# Fitting a nanobody to a partly greasy, partly polar site

This site posed two chemical problems at once. Phenylalanines and leucines formed a hydrophobic surface to be covered, while nearby glutamates, asparagines and backbone groups needed polar partners to replace any water a binder displaced. The target was a bacterial pyridoxamine 5'-phosphate oxidase N-terminal domain-containing protein, and the binder was a 113-residue nanobody.

Target sequence: MMNEQVKKILENNLWEAATVCSKGFPNVVPVGFKAVLDDGRLAIGDVFLKQTLENIEANHRIAISAFDPKTTEGYQIKGRADYVTDGPVVEKFKALAEELFHGACTTKGAVIITPEKIVVTTPGPDNKKILPLE

Starting nanobody: QVQLVESGGGLVQPGRSLRLSCAASGYNVSYNVAAWYRQAPGKQRELVASIYLDWLQTYADSVKGRFTISRDNGKNTVYLQMNSLKPEDTAVYYCNVNLGIYWGQGTQVTVSS

Structure prediction before any mutation:
Amino acid sequence: MMNEQVKKILENNLWEAATVCSKGFPNVVPVGFKAVLDDGRLAIGDVFLKQTLENIEANHRIAISAFDPKTTEGYQIKGRADYVTDGPVVEKFKALAEELFHGACTTKGAVIITPEKIVVTTPGPDNKKILPLE
Amino acid sequence: QVQLVESGGGLVQPGRSLRLSCAASGYNVSYNVAAWYRQAPGKQRELVASIYLDWLQTYADSVKGRFTISRDNGKNTVYLQMNSLKPEDTAVYYCNVNLGIYWGQGTQVTVSS
Repeated sequence: MMNEQVKKILENNLWEAATVCSKGFPNVVPVGFKAVLDDGRLAIGDVFLKQTLENIEANHRIAISAFDPKTTEGYQIKGRADYVTDGPVVEKFKALAEELFHGACTTKGAVIITPEKIVVTTPGPDNKKILPLE
Repeated sequence: QVQLVESGGGLVQPGRSLRLSCAASGYNVSYNVAAWYRQAPGKQRELVASIYLDWLQTYADSVKGRFTISRDNGKNTVYLQMNSLKPEDTAVYYCNVNLGIYWGQGTQVTVSS
């Protein structure tokens, strides 16, 4: 289960998704087709993901950064990323892309992220604190 | 708490323009998916315009060329510029963010000769 404060920040702010290629070169992209799943995993709809998917296929590593620009409260979620092309998460993102964008963008699948480490990025005394996984 | 406050509606004559605003608090609209919907009396709510990453915009066929969705990330506000208004555009207009999760209360637009 995702900590409620982390969930609030993730649900209400843009995510930056960071991945690395096999040679260690980083890639960072903003993602807006995203969700915090009921079991505490994260999901990203495959909308305009190219290098991110190549990196995930190579090593299954991802970090998600999100913060509230008004309060500076923020978190980094590091974890395992798996790409899936069917199932209810993919169906939900496909339906949303069709409703909102009428084929101008589509999703071929979703990245499912299993959190392994949650780091506080909020400036101040809790900065870099590692939160327990629930 | 997430709040979306729409403003800018009103009564206007056909052919005139209005700009709707959706000011968000508790939710960061920057680069995220945002949309405007409308609902006329006795009709189903319909998508009017949507925006993602500030470069991908989609419009209902009935408003293409007349309406423009945009946002100001610094003001955390989403806009709908409505030009060449027609009586058929009469509706309550709703702002939506977070892929259908957060909705405003709506602002009335009435286009009447």

All structures and binding outcomes here were computed, and none was measured. Numbering is sequential along each chain and follows no antibody scheme. Each round edited the working design, meaning the best so far, in its binding loops, CDR1 to CDR3.

## Round 1: T58V

Thr58 in CDR2 lay against target Phe101 and His102. The T58V variant's predicted grip was no tighter or looser than before. Valine, similar in shape, kept both contacts, suggesting that the hydroxyl mattered little. The starting nanobody remained the working design.

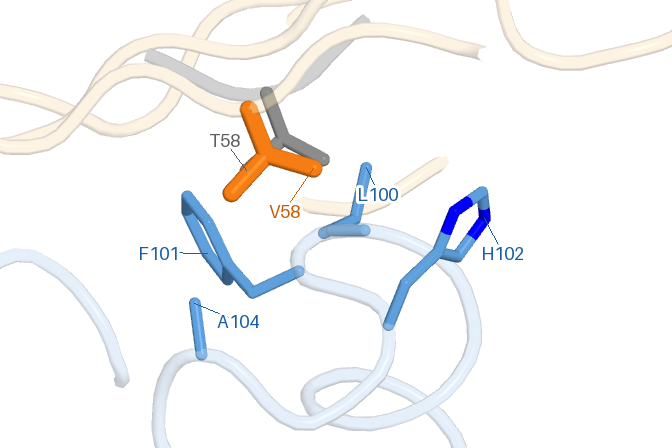
T58V beside target Phe101 and His102, with the old side chain gray, the new one orange and target residues blue. In every panel, a dashed line is a polar contact in that particular model; the text follows the consensus of the predictions, so the two can differ.

## Round 2: N32F+L99F

Asn32 in CDR1 touched target Leu14, and Leu99 in CDR3 met target Phe33 and Leu96. With both changed to phenylalanine, predicted affinity was severely compromised. No reliable bound arrangement emerged. The rings may have crowded the interface, but neither could be blamed alone.

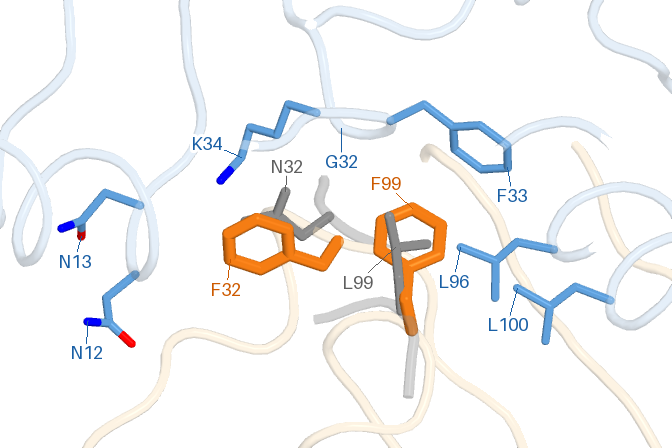
N32F and L99F among target Asn12, Phe33, Lys34 and Leu96.

## Round 3: N28L+V33I

In CDR1, Asn28 made a backbone-to-backbone hydrogen bond with target Asn12 and touched Asn13 and Pro69, while Val33 met target Phe33 and Phe101. With N28L+V33I, the binder was predicted to grip worse. Its placement became uncertain, so contacts could not explain the loss.

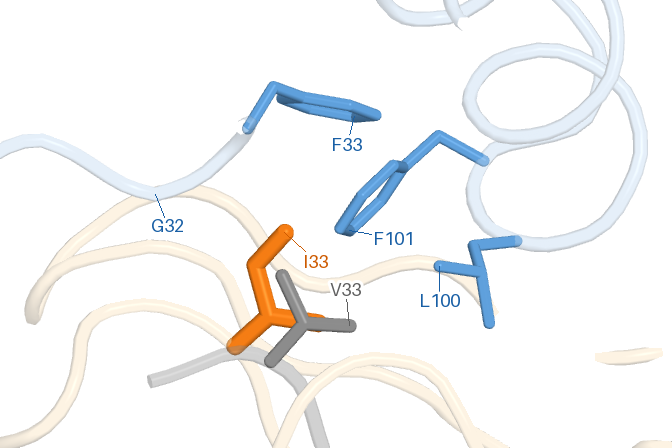
V33I near target Phe33 and Phe101.

## Round 4: G26F+Y31M+Y102M

In CDR1, Gly26 grazed target Asn12 and Tyr31 rested on target Leu14. Tyr102 in CDR3 lay against Asn12 and hydrogen-bonded to it. If these edits were made, binding would be expected to suffer. The complex could not be modelled with confidence, though methionine's lack of the Tyr102 hydroxyl was one possible cause.

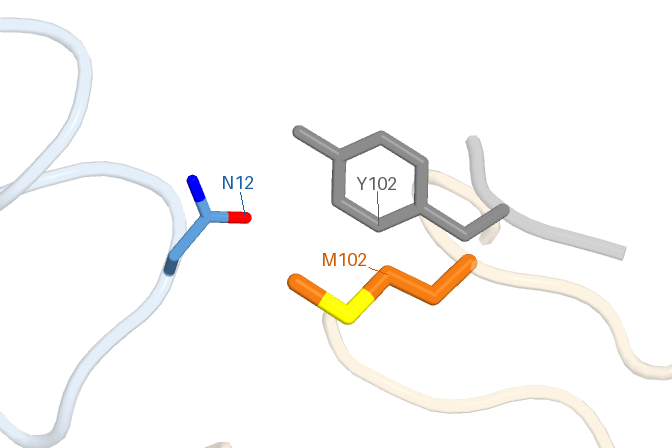
Y102M beside target Asn12.

## Round 5: Y27H+Y52N

Tyr27 in CDR1 touched target Asn12. Tyr52 in CDR2 hydrogen-bonded to the backbone of target Gly32 and nestled among Phe33, Phe48 and Phe101. The model suggested that Y27H+Y52N left affinity far lower. It gave no dependable pose. A small polar asparagine plausibly suited that aromatic cluster poorly, although Y27H may also have contributed.

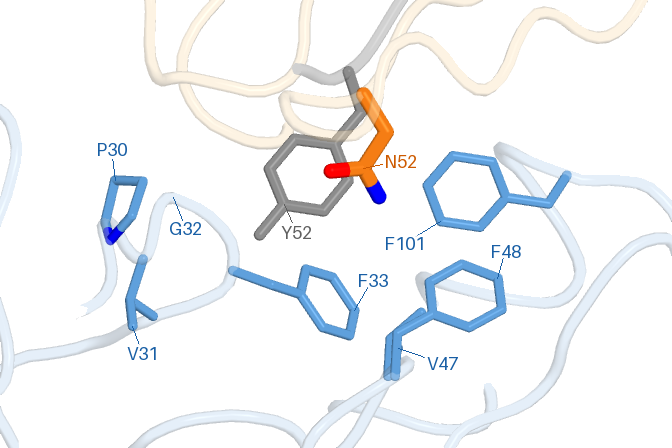
Y52N among target Gly32, Phe33, Phe48 and Phe101.

## Round 6: N32L

Binder Asn32, next to target Leu14, was changed alone to leucine. The prediction flagged a possible affinity loss. Leucine still touched Leu14, while binder Thr58 lost contact with target His102. A greasier side chain apparently gained nothing here and may have shifted the binder.

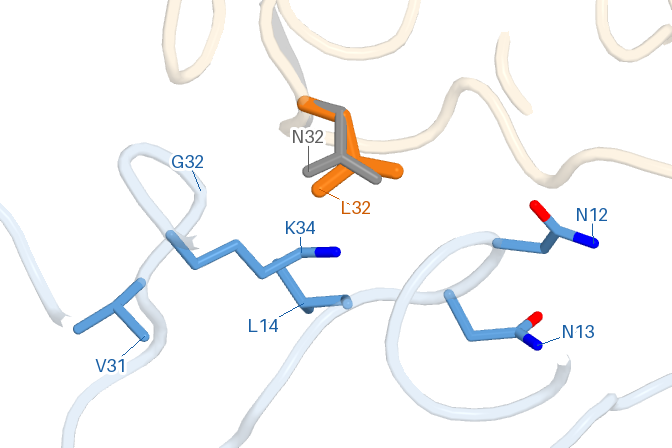
N32L near target Asn13, Leu14 and Lys34.

## Round 7: I101K

Ile101 in CDR3 had no consistent partner on the target. The I101K variant's predicted grip was tighter than before. Lysine formed a salt bridge with target Glu11, the likely source of the gain. Elsewhere, the backbone of binder Gly26 bonded to target Asn12 and Thr58 reached target Leu100, while Val33 lost target Phe33 and Phe101, and Ser50 also lost Phe101. I101K entered the working design.

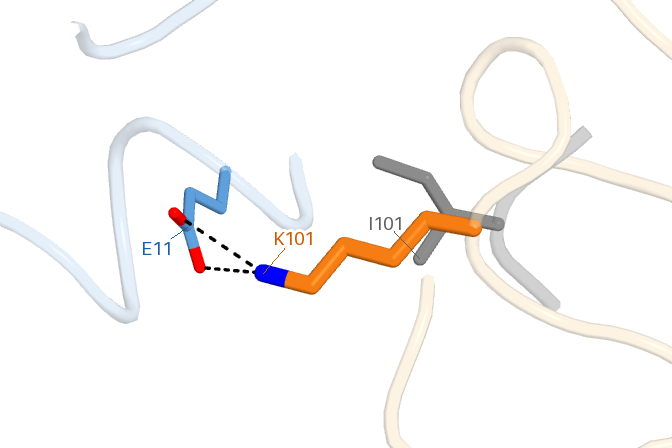
I101K beside target Glu11.

## Round 8: L99Y

Binder Leu99, seated against target Phe33 and Leu96, became tyrosine. Computed affinity was badly compromised, and no trustworthy complex was found. This single edit suggested that the hydrophobic spot had little tolerance for a larger, rigid ring with a polar tip.

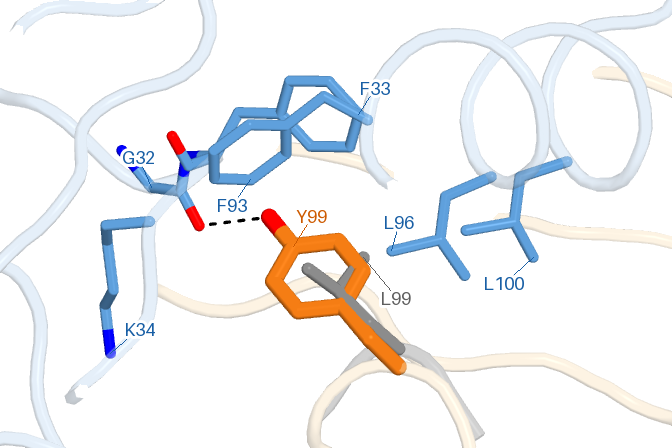
L99Y among target Phe33, Phe93 and Leu96.

## Round 9: Y102T

Binder Tyr102 hydrogen-bonded to target Asn12. With Y102T, the modelled binder gripped worse. Threonine made no lasting contact, probably being too short, and the neighboring Lys101 lost its salt bridge to target Glu11. Binder Tyr37 and Thr58 also lost some packing, although Val33 and Ser50 recovered theirs.

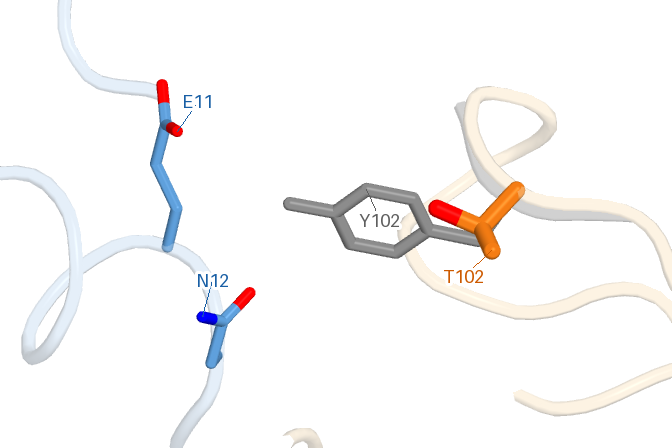
Y102T near target Glu11 and Asn12.

## Round 10: L99R

Binder Leu99, still against target Phe33 and Leu96, became arginine. Binding was expected to be greatly compromised by this edit. The binder could not be placed reliably. Burying a long, charged side chain among hydrocarbons was probably costly, and like the rings tried here, arginine was larger than leucine.

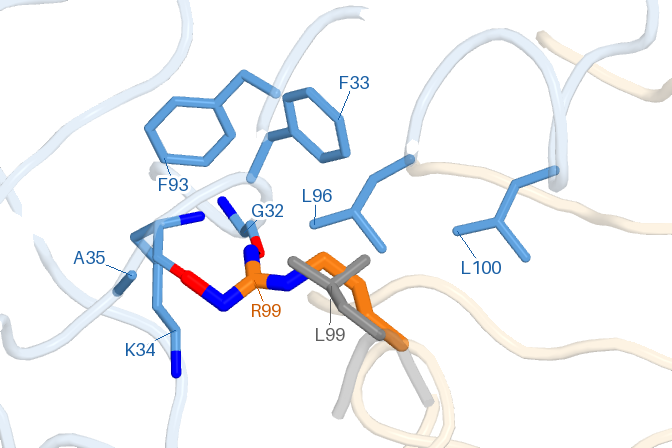
L99R among target Phe33, Phe93, Leu96 and Leu100.

## Round 11: N32F+L56M+N98G

Binder Asn32 touched target Leu14, Leu56 in CDR2 met target Phe48 and Phe101, and Asn98 in CDR3 brushed target Glu11. The model put affinity far lower after these edits.

Yet contacts spread. Binder Phe32 added target Asn12, Asn13 and Lys34, Met56 added Cys105, and Val33 reached Leu100, while Gly98 had no stable partner. The added contacts did not explain the loss. Bulk at position 32 or a floppier CDR3 might have been responsible.

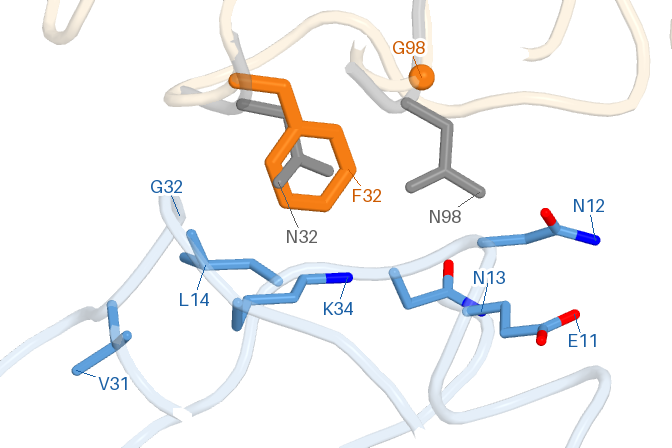
N32F and N98G near target Glu11, Asn12, Leu14 and Lys34.

## Round 12: Y52E+T58V+L99F

Binder Tyr52 bonded to target Gly32 and touched Phe48 and Phe101. Thr58 lay along target Leu100, Phe101 and His102, and Leu99 met target Phe33 and Leu96. The prediction flagged a possible large affinity loss, with no convincing pose. T58V had been neutral alone, so suspicion fell on the charge at 52 and the ring at 99.

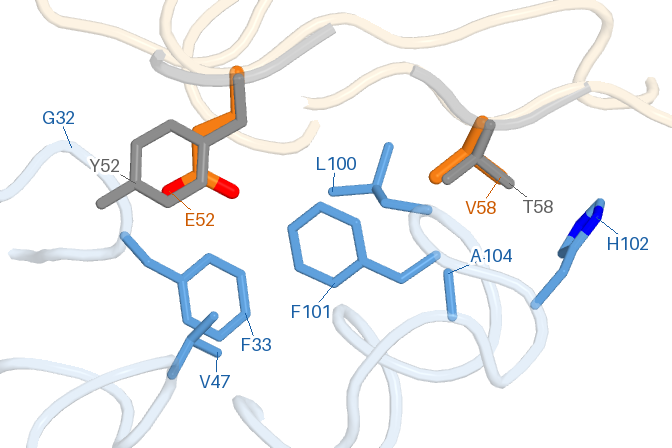
Y52E and T58V, with the variant laid onto the earlier design's pose, near target Gly32, Phe33, Phe101 and His102.

## Round 13: L53F+G100L

Leu53 in CDR2 rested on target Pro30, while Gly100 in CDR3 had no regular contact. The L53F+G100L variant's computed grip was tighter than before.

Phe53 kept Pro30, and the binder's new Leu100 reached the target's helical Leu96 and Leu100. Binder Val33 and Ser50 regained their phenylalanine contacts, while Gly26 lost its hydrogen bond and Ser50 and Thr58 lost packing against target Leu100. Covering the helix's leucines plausibly helped, but neither edit was tested alone. Both were carried forward.

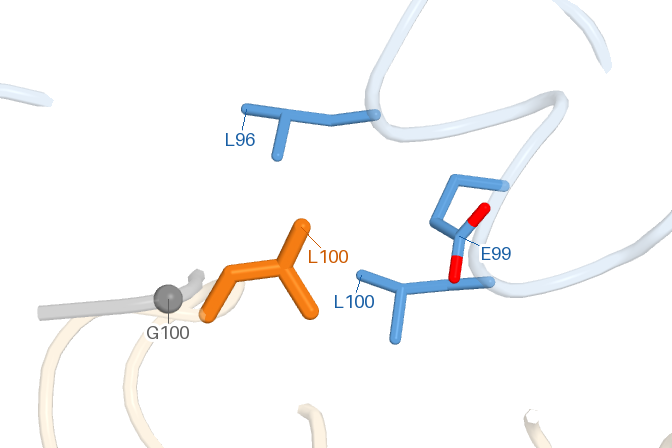
G100L beside target Leu96, Glu99 and Leu100.

## Round 14: Y31T+N98D

Binder Tyr31 lay on target Leu14, and Asn98 now hydrogen-bonded to both the backbone and side chain of target Glu11. Predicted affinity for Y31T+N98D was compromised.

Thr31 still touched Leu14, but Asp98 only skimmed Glu11. Binder residues 28, 32 and 33 shed contacts as 53 and 56 gained some. Aspartate lacks asparagine's hydrogen-bond donor and may have repelled the glutamate, though losing the ring at 31 could also have mattered.

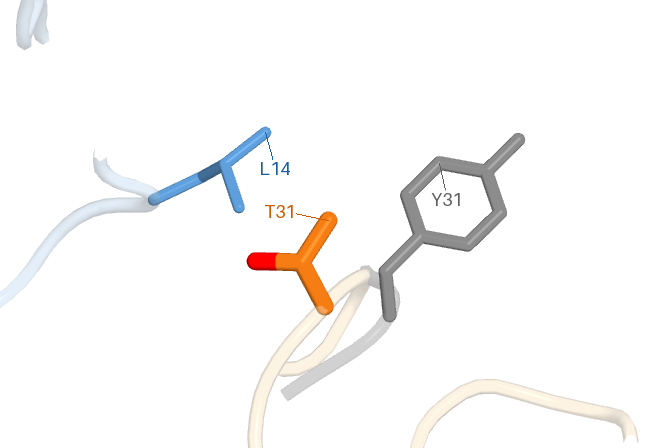
Y31T beside target Leu14.

## Round 15: N32G+Y52M+T58V

Binder Asn32 touched target Leu14. Tyr52 bonded to target Gly32 amid Phe33, Phe48 and Phe101, and Thr58 lay against target Phe101 and His102, now bonding to the Phe101 backbone. With N32G+Y52M+T58V, the binder was predicted to grip better.

Met52 and Val58 preserved the packing without those hydrogen bonds. Binder Gly32 made no persistent contact, while Phe53 extended onto target Val31 and Gly32. Less bulk at 32 and a flexible hydrophobe at 52 may have let the loops settle, although no edit could be credited separately. All three joined the working design.

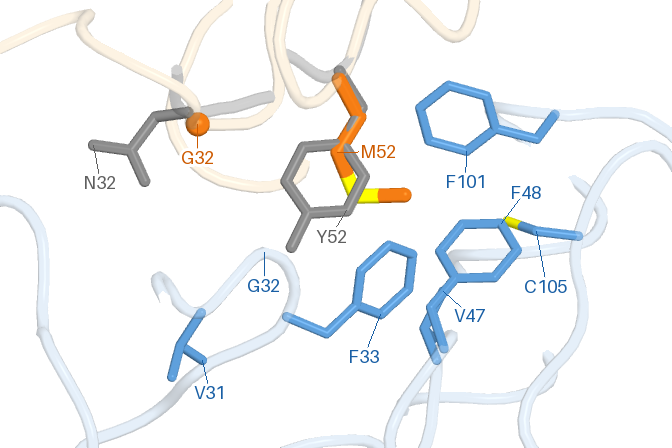
Y52M and N32G near target Gly32, Phe33, Phe48 and Phe101.

## Round 16: I51L+N98T

Ile51 in CDR2 scarcely reached target Phe101, and binder Asn98 bonded to the backbone of target Glu11. If I51L+N98T were made, binding would be expected to fall sharply.

Leu51 stayed marginal, and Thr98 lost hold of Glu11. Binder Tyr102 lost its bond to target Asn12 and Met52 its contact with target Gly32, despite new contacts from binder residues 26, 33 and 100. Asn98 may have helped position CDR3, but I51L could not be cleared.

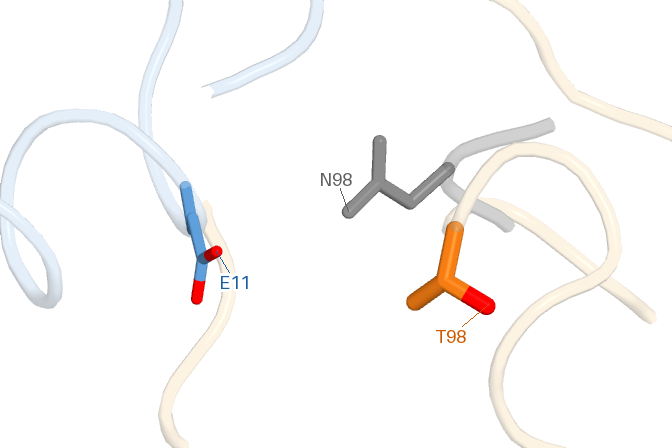
N98T beside target Glu11.

## Round 17: S30A+L56K+Q57I

Ser30 in CDR1 grazed target Leu14. In CDR2, Leu56 met target Phe48, Phe101 and Cys105, while Gln57 had no settled contact. The model suggested that these edits left affinity far lower.

Lys56 kept Phe101 and bonded to the backbone of target Ala104, but gave up Phe48 and Cys105. Ala30 and Ile57 remained peripheral, and binder Leu100 added target Glu99. Trading hydrophobic cover for a charge at 56 was the likeliest cause, though it was not isolated.

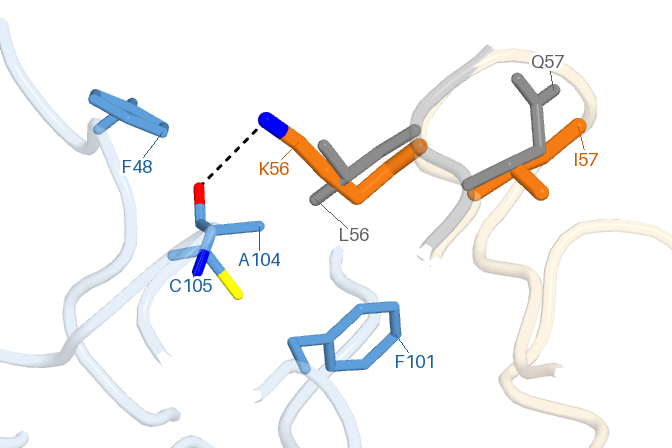
L56K and Q57I near target Phe48, Phe101, Ala104 and Cys105.

## Round 18: Y31W

Binder Tyr31, on target Leu14, became tryptophan. The prediction flagged this as possibly neutral for affinity. The larger ring touched the same leucine and apparently added nothing, so the edit was not kept.

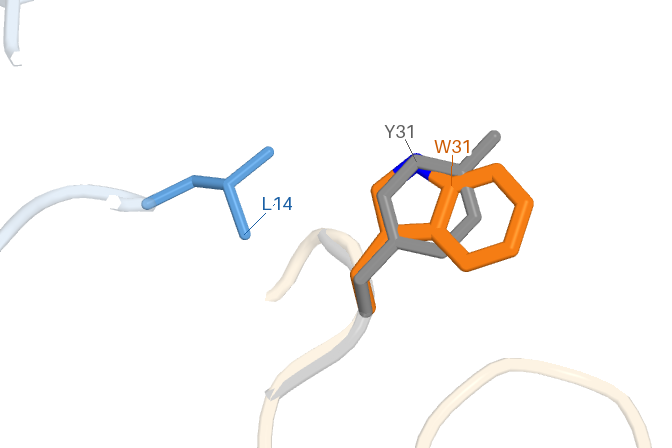
Y31W beside target Leu14.

## The design with N32G+Y52M+L53F+T58V+G100L+I101K

The best design combined the edits of rounds 7, 13 and 15. Its predicted binding was far better than that of the starting nanobody, and its interface was modelled with confidence.

Final sequence: QVQLVESGGGLVQPGRSLRLSCAASGYNVSYGVAAWYRQAPGKQRELVASIMFDWLQVYADSVKGRFTISRDNGKNTVYLQMNSLKPEDTAVYYCNVNLLKYWGQGTQVTVSS

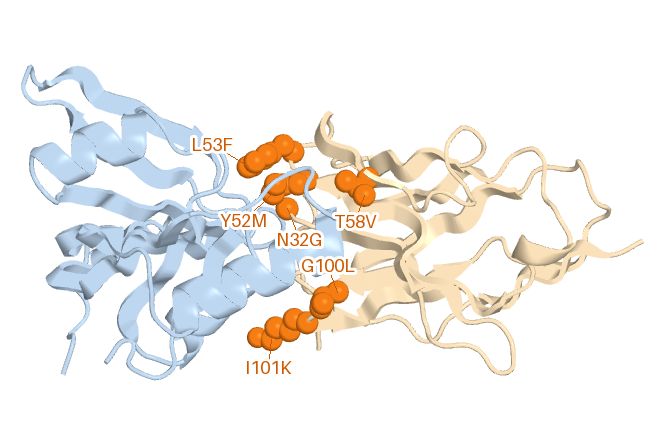
The whole final complex, with the target pale blue, the binder pale orange and side chains that differ from the start as orange spheres.

## What this target wanted from a binder

The predictions favored hydrophobic CDR2 side chains over the target's phenylalanines. Binder Met52 sat among target Phe33, Phe48 and Phe101, supported by Trp55, Leu56 and Val58, while Phe53 covered target Pro30 through Gly32. In CDR3, they favored leucine at 99 against target Phe33 and Leu96, with another leucine at 100 facing the helix.

At the polar edge, they favored binder Asn98 and Lys101 for target Glu11, and the long reach of Tyr102 for target Asn12. Binder Asn28, Tyr37 and Ser50 supplied further hydrogen bonds. Position 31 accepted tyrosine or tryptophan, and position 58 threonine or valine.

Single edits argued against tyrosine or arginine at 99, leucine at 32 and threonine at 102. Combined edits argued, less directly, against rings at 32, asparagine or glutamate at 52, lysine at 56 and replacing Asn98. Overall, the predictions favored giving unused positions a side chain matched to the target residue opposite, while keeping charge off the hydrophobic surface.